Biochemist: Our target is the C-terminal nickel-binding domain of a NikR-type protein from Fervidicoccus.

Its sequence is: MYVAQMKWKTSEGNVAGALLIHYNHEVRGLEEKLTDTQHDFLDVIVSSLHVHLTKEECMLVVVVKGDVKRIRELVDEISKLRGIKSWQFSSVNLVT

The starting minibinder is: RPIRVDVYVDGDTARLYYNDGRIYEAEVSWPDRNTLRLDARLVRPGPDPAPDNIVIIIERPPQ

In silico complex, binder last:
Amino acid sequence: MYVAQMKWKTSEGNVAGALLIHYNHEVRGLEEKLTDTQHDFLDVIVSSLHVHLTKEECMLVVVVKGDVKRIRELVDEISKLRGIKSWQFSSVNLVT
Amino acid sequence: RPIRVDVYVDGDTARLYYNDGRIYEAEVSWPDRNTLRLDARLVRPGPDPAPDNIVIIIERPPQ
Repeated sequence: MYVAQMKWKTSEGNVAGALLIHYNHEVRGLEEKLTDTQHDFLDVIVSSLHVHLTKEECMLVVVVKGDVKRIRELVDEISKLRGIKSWQFSSVNLVT
Repeated sequence: RPIRVDVYVDGDTARLYYNDGRIYEAEVSWPDRNTLRLDARLVRPGPDPAPDNIVIIIERPPQ
């Protein structure tokens, strides 16, 4: 769900937001790929919260702030990974 | 350097491990099926000042 699609399009290039990802911990290599992807986007990542609910159920919350173009790239890269059960992104435009 | 937090839920409690060494212990609750709430207390400080108590709420839209 893109709750912030309208705000996303009207951004002056800077947003703050949170990407929530629900995934299966048992998918081999997925956590490593998630970590590697985050390493490529450290310029826009403020914090990450890795929630281990069960051995099979994990949530990753990535708090982001910065250029909307970079954040779109991050979301796109995460959404392509095999083993993601669902994801959502919510954002606000930052006042310039 | 981004802050990374690893949260391990065990029934009604959780531990939160920050990448700067902080550890919080939390009470876990589910206000509804789409909402996870962690009421956390600092049990091991890191190098910088940090809140003694935090609340983390993770909500998803209804499916």

Where do they meet?

Structural biologist: The binder's first strand pairs with a target strand, making backbone hydrogen bonds to target V46, S48, H50 and H52. Alongside, binder I58 rests on a hydrophobic patch of target L20, L49, M59 and V61. All structures and outcomes here are predicted, not measured.

Biochemist: Take the candidate with I3N and P61V: better binder, worse, or equivalent?

Structural biologist: Predicted to be worse. Binder I3 lies against target S47 and hydrogen-bonds to the flanking backbone, while loop residue P61 meets target Q88. Asparagine generally suits strands less well than isoleucine, but the candidate has no reliable placement, so the cause is uncertain.

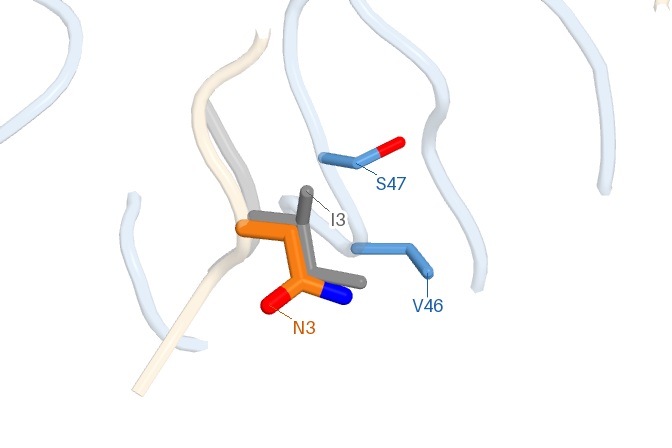
I3N near target V46 and S47, with the old side chain gray, the new one orange and target residues blue. Dashes in these pictures mark polar contacts in a single prediction; the discussion ignores those that don't recur across predictions.

Biochemist: Would R4Y with P61I bind more weakly than the start, or more strongly?

Structural biologist: More weakly, the prediction says. These swaps replace the first-strand arginine lying against target H50 and the rigid proline beside target Q88. Where the new side chains sit is unclear, and either could be responsible.

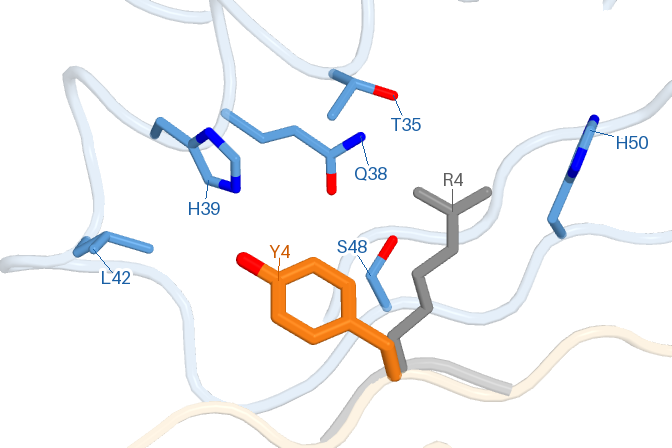
R4Y near target Q38, L42, S48 and H50.

Biochemist: How do P2L and V5F affect recognition of the target?

Structural biologist: Predicted recognition suffers. Binder P2 touches target I45, and V5, within the paired strand, touches target L49. Phenylalanine might crowd that pairing, though no dependable complex emerges to show it.

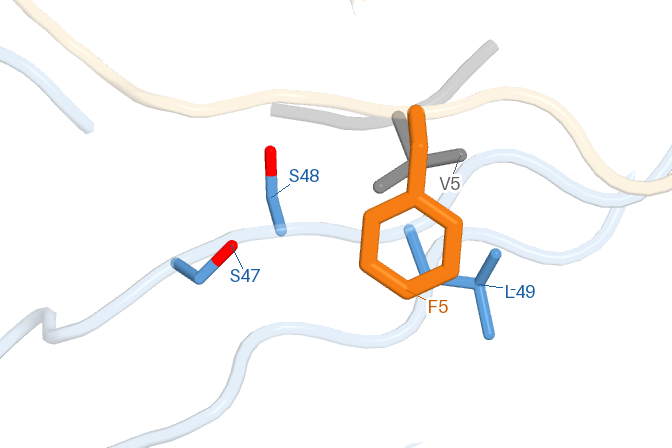
V5F beside target S47, S48 and L49.

Biochemist: True or false: with Y8T and R60T, it binds less well than the start.

Structural biologist: True, as modelled. Threonine removes the binder's ring against target H52 and shortens a loop side chain that only grazes target L20 and Q88. Losing the ring may matter, but the new arrangement is unresolved.

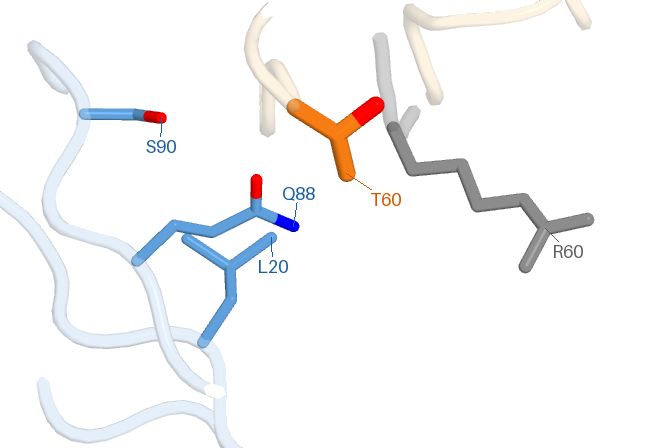
R60T near target L20, Q88 and S90.

Biochemist: Do Y8Q and W30K strengthen binding?

Structural biologist: No, computed binding weakens. Binder Y8 and loop residue W30 rest against target H52 and L53 respectively. Flexible polar replacements plausibly cover those residues less well, although their positions cannot be trusted.

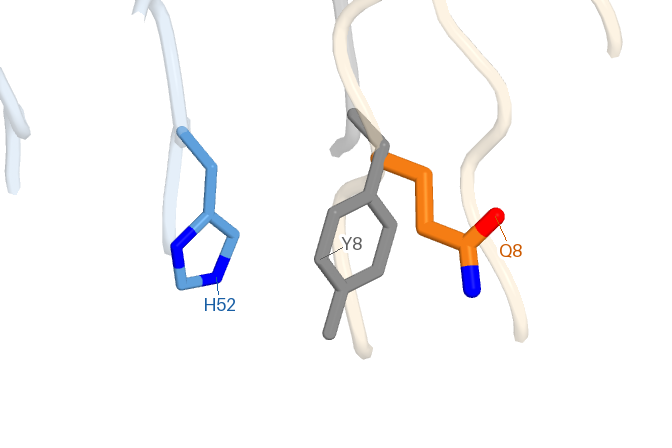
Y8Q beside target H52, overlaid on the earlier design's pose.

Biochemist: Is L36M alone better, worse, or equivalent?

Structural biologist: Worse, by prediction. Binder L36, in the fourth strand, only brushes target V51, L53 and M59, yet with methionine the binder finds no convincing fit. Such light contacts don't explain the loss.

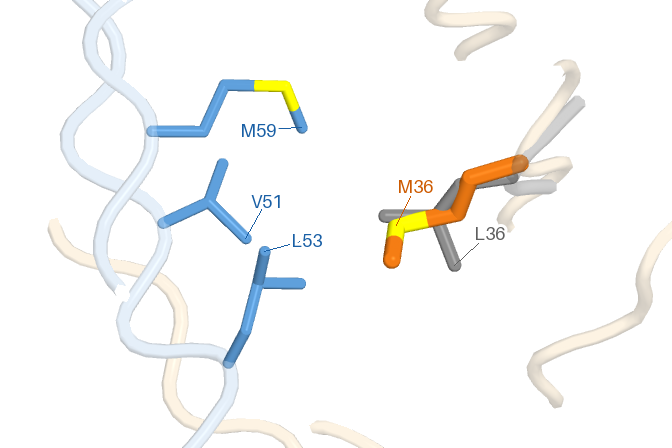
L36M near target V51, L53 and M59.

Biochemist: Would I3V bind more weakly or more strongly?

Structural biologist: Probably neither; the predictions are roughly equal. Valine keeps the backbone bonds to target V46 and S48 and the contact with target S47, so isoleucine's extra carbon seems dispensable. The start remains the best design so far.

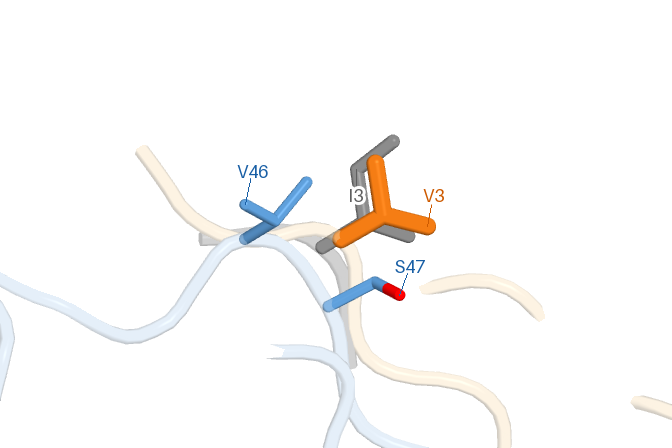
I3V beside target V46 and S47.

Biochemist: What do V9P and I58V do to recognition?

Structural biologist: It is predicted to suffer badly, leaving no credible placement. Binder V9 pairs with the backbone of target H52 and touches target L53; proline lacks the amide hydrogen used in strand pairing. I58V also trims the side chain on the hydrophobic patch, so both may contribute.

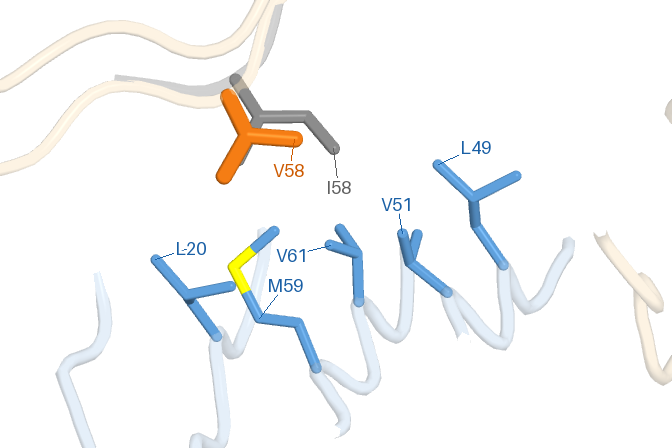
I58V overlaid on the earlier pose, near target L20, L49, M59 and V61.

Biochemist: True or false: W30F with I58L binds less well.

Structural biologist: True, in the prediction. Both swaps stay hydrophobic, but one shrinks the ring against target L53 and the other changes the branching over the patch. Shape may matter here, though the new contacts are uncertain.

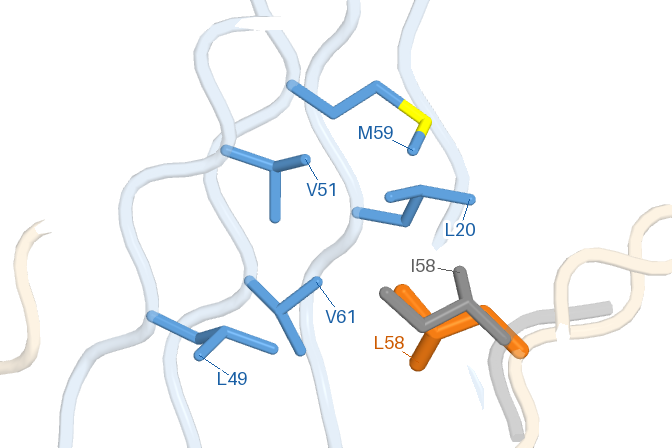
I58L overlaid on the earlier pose, near target L20, L49, M59 and V61.

Biochemist: Does D6P with I56Y strengthen binding?

Structural biologist: No, expect weaker binding, with no well-defined complex. Binder D6 only skims target H50 and H52, as I56 does target L49. Proline could distort the paired strand, or tyrosine could be too bulky on the fifth strand.

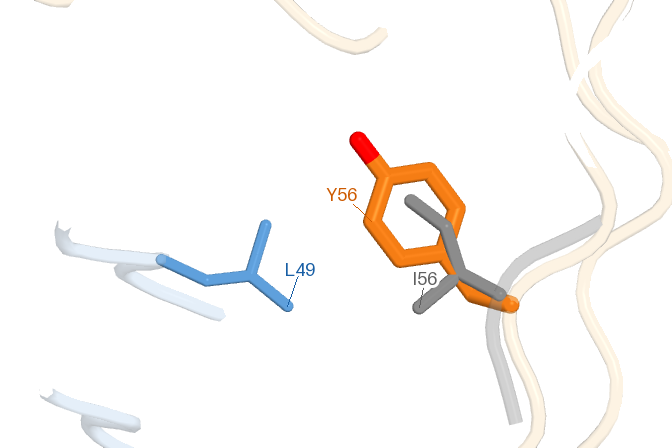
I56Y overlaid on the earlier pose, beside target L49.

Biochemist: Evaluate R4F: better, worse, or equivalent?

Structural biologist: Far better, as predicted, and it becomes the best design so far. Arginine lies against target H50, whereas phenylalanine reaches target Q38, L42 and S48, between helix and strand. An uncharged ring probably suits that partly greasy surface. Elsewhere, binder R60 gains a salt bridge to target E57 and contact with target M59. The earlier tyrosine candidate may suffer from its hydroxyl or from the accompanying P61I.

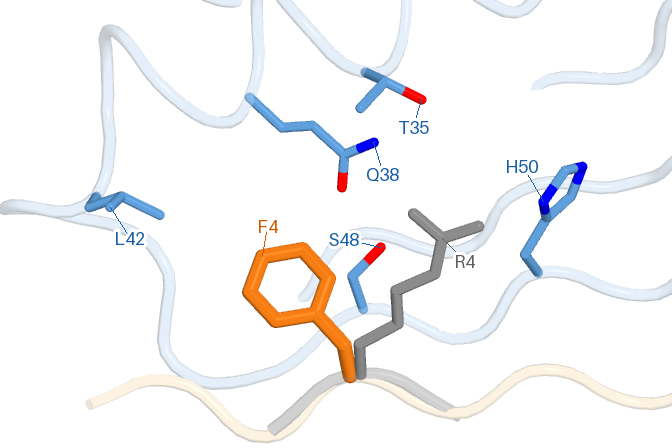
R4F among target Q38, L42, S48 and H50.

Biochemist: Would adding V9A to that design weaken or strengthen binding?

Structural biologist: Weaken it, by prediction. Alanine keeps the backbone bond to target H52 but cannot reach target L53, suggesting that hydrophobic contact matters beyond strand pairing. Binder R60 also loses its packing against target M59.

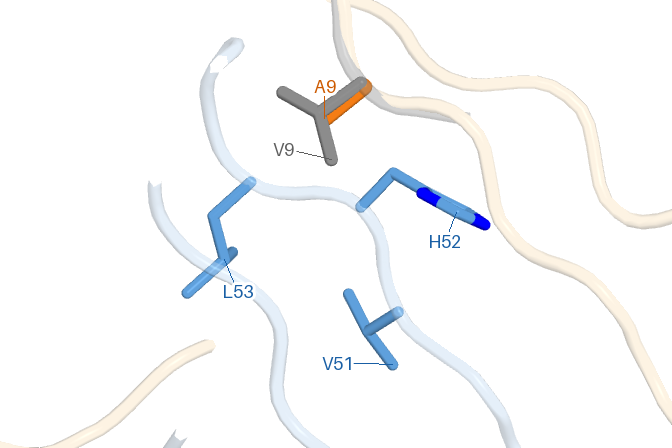
V9A beside target V51, H52 and L53.

Biochemist: Help me understand how E59R and R60M affect recognition.

Structural biologist: Modelled recognition improves, and both carry forward. Binder M60 gives up the salt bridge but stays against target M59, a plausible match of nonpolar side chains. Binder R59 reverses a charge, still grazing target L20 and now Q88 too. Neither swap can take sole credit.

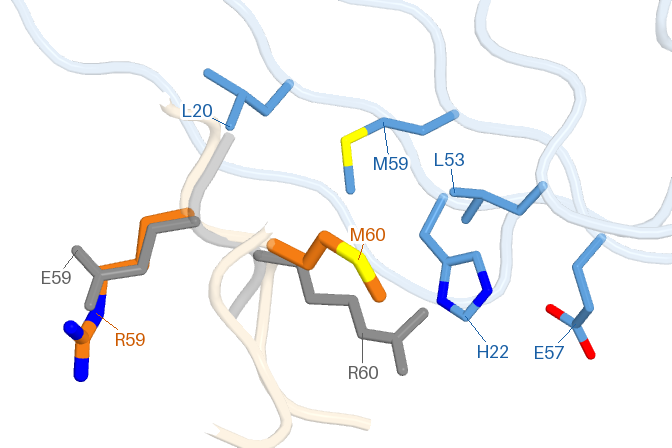
R60M and E59R near target L20, E57 and M59.

Biochemist: True or false: F4R with V9A binds less well than the best design so far.

Structural biologist: True, far less well in the model. Arginine loses the ring's contact with target L42 and merely skims target S48 and H50, while alanine again lets go of target L53. Binder I58 gains contact with target L20, apparently too little to compensate.

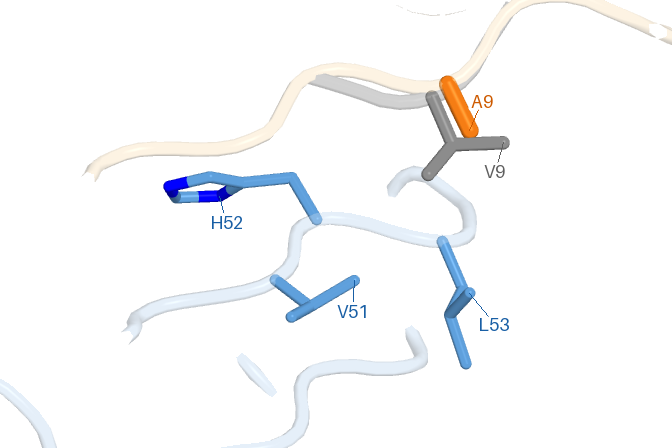
V9A near target V51, H52 and L53.

Biochemist: Do I56L and M60F strengthen binding?

Structural biologist: No, predicted binding weakens. Binder F60 reaches target L53 as well as M59, but L56 eases away from target L49, and binder I58 loses target M59 and V61. The local gain seems to come with poorer packing across the patch.

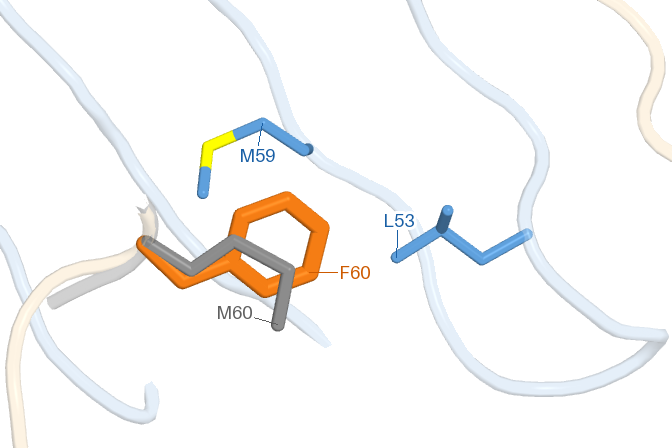
M60F beside target L53 and M59.

Biochemist: And Y8W with M60I: better, worse, or equivalent?

Structural biologist: A better predicted binder, so both swaps are kept. Binder W8 offers target H52 a broader ring, and I60 touches target H22 as well as M59. Binder P61 gains contact with target M59 and a backbone hydrogen bond to target S86, while I58 leaves target M59. The loop may settle more snugly, but either swap could supply the benefit.

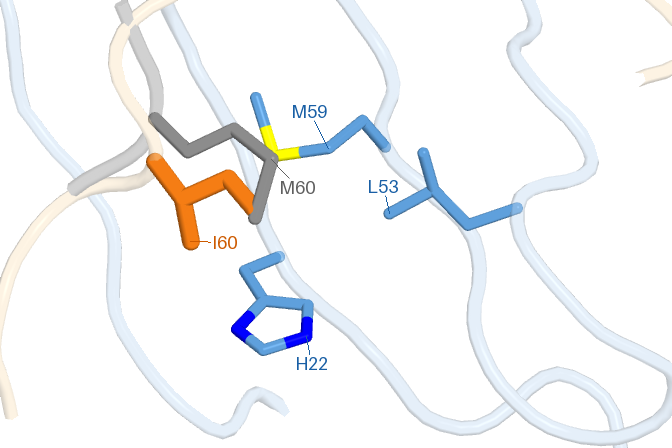
M60I near target H22, L53 and M59.

Biochemist: Would P2F with P62L bind more weakly or more strongly than that?

Structural biologist: Much more weakly, the model suggests, with no trustworthy arrangement. Binder P2 nestles against target L42 and I45, while P62 only brushes target S86. Replacing both prolines may loosen the binder's ends, or the ring may not fit.

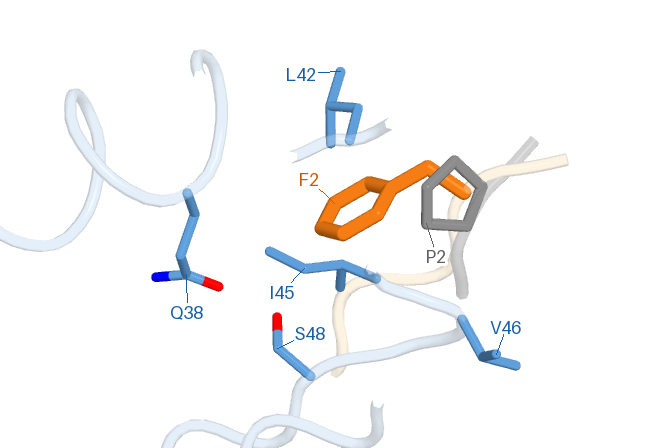
P2F near target Q38, L42 and I45.

Biochemist: How does recognition respond to I3L and V7F?

Structural biologist: It drops sharply in the prediction, and the binder's position becomes uncertain. Both residues hydrogen-bond along the paired strand, and binder V7 also sits against target V51. Since position 3 tolerates valine, I suspect the bulky phenylalanine, but leucine isn't cleared.

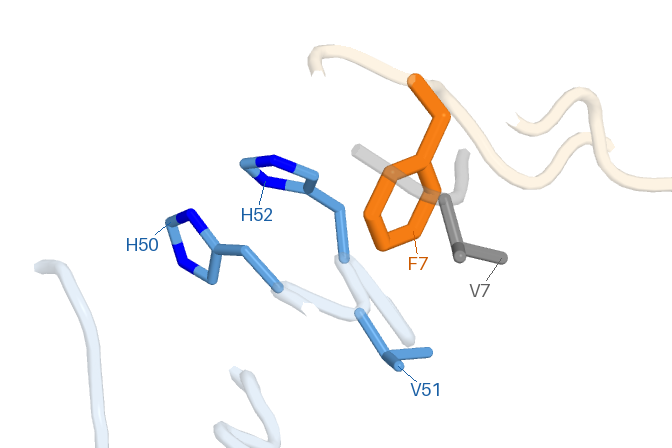
V7F overlaid on the earlier pose, beside target H50, V51 and H52.

Biochemist: True or false: F4R with W8F binds less well than the best design so far.

Structural biologist: True, as computed. Binder F8 still meets target H52, but R4 loses target L42 and scarcely reaches target S48. Target L49 also trades binder I56 for V7 and I58. The result fits a preference for phenylalanine at position 4, though the smaller ring at 8 may contribute.

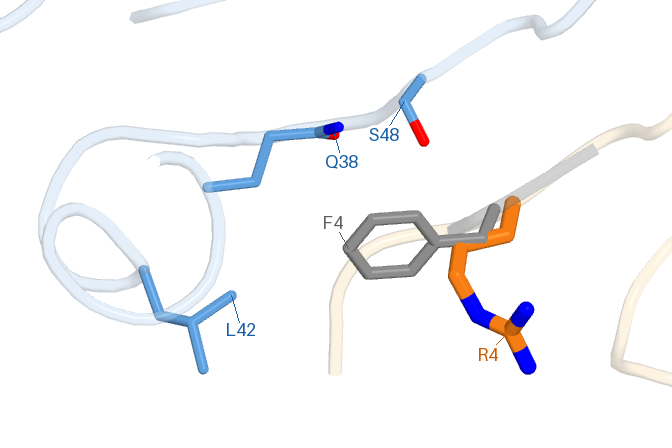
F4R near target Q38, L42 and S48.

Biochemist: Which design comes out best overall?

Structural biologist: The one carrying R4F, Y8W, E59R and R60I, predicted to bind far better than the start, with a confidently modelled interface.

Its sequence is: RPIFVDVWVDGDTARLYYNDGRIYEAEVSWPDRNTLRLDARLVRPGPDPAPDNIVIIIRIPPQ

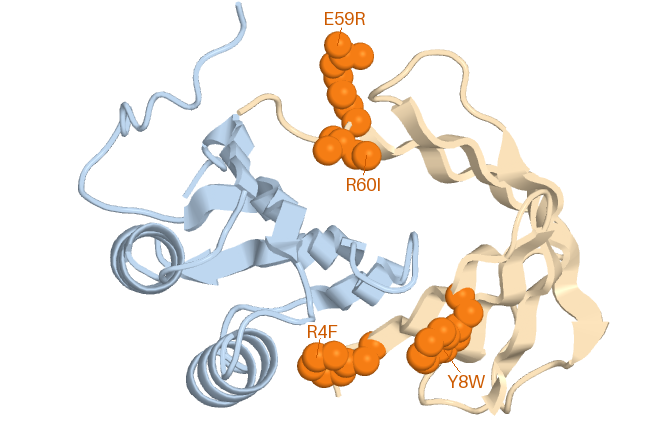
The final complex, with the target pale blue, the binder pale orange and side chains that differ from the start as orange spheres.

Biochemist: So what does this target want from a binder?

Structural biologist: The predictions favor a strand that pairs with the target's backbone through binder positions 3, 5, 7 and 9. Compact, branched side chains suit these: isoleucine or valine at 3 and valine at the others, with 9 large enough to reach target L53. The clearest gain is phenylalanine at 4, against target L42 and S48.

Mostly on the evidence of paired swaps, they also favor tryptophans at 8 and 30 against target H52 and L53, isoleucines at 56, 58 and 60 over the hydrophobic patch, and prolines at 2 and 61. They argue against arginine at 4 and alanine at 9 and, less certainly, against proline within the paired strand or bulky rings at 5 and 7.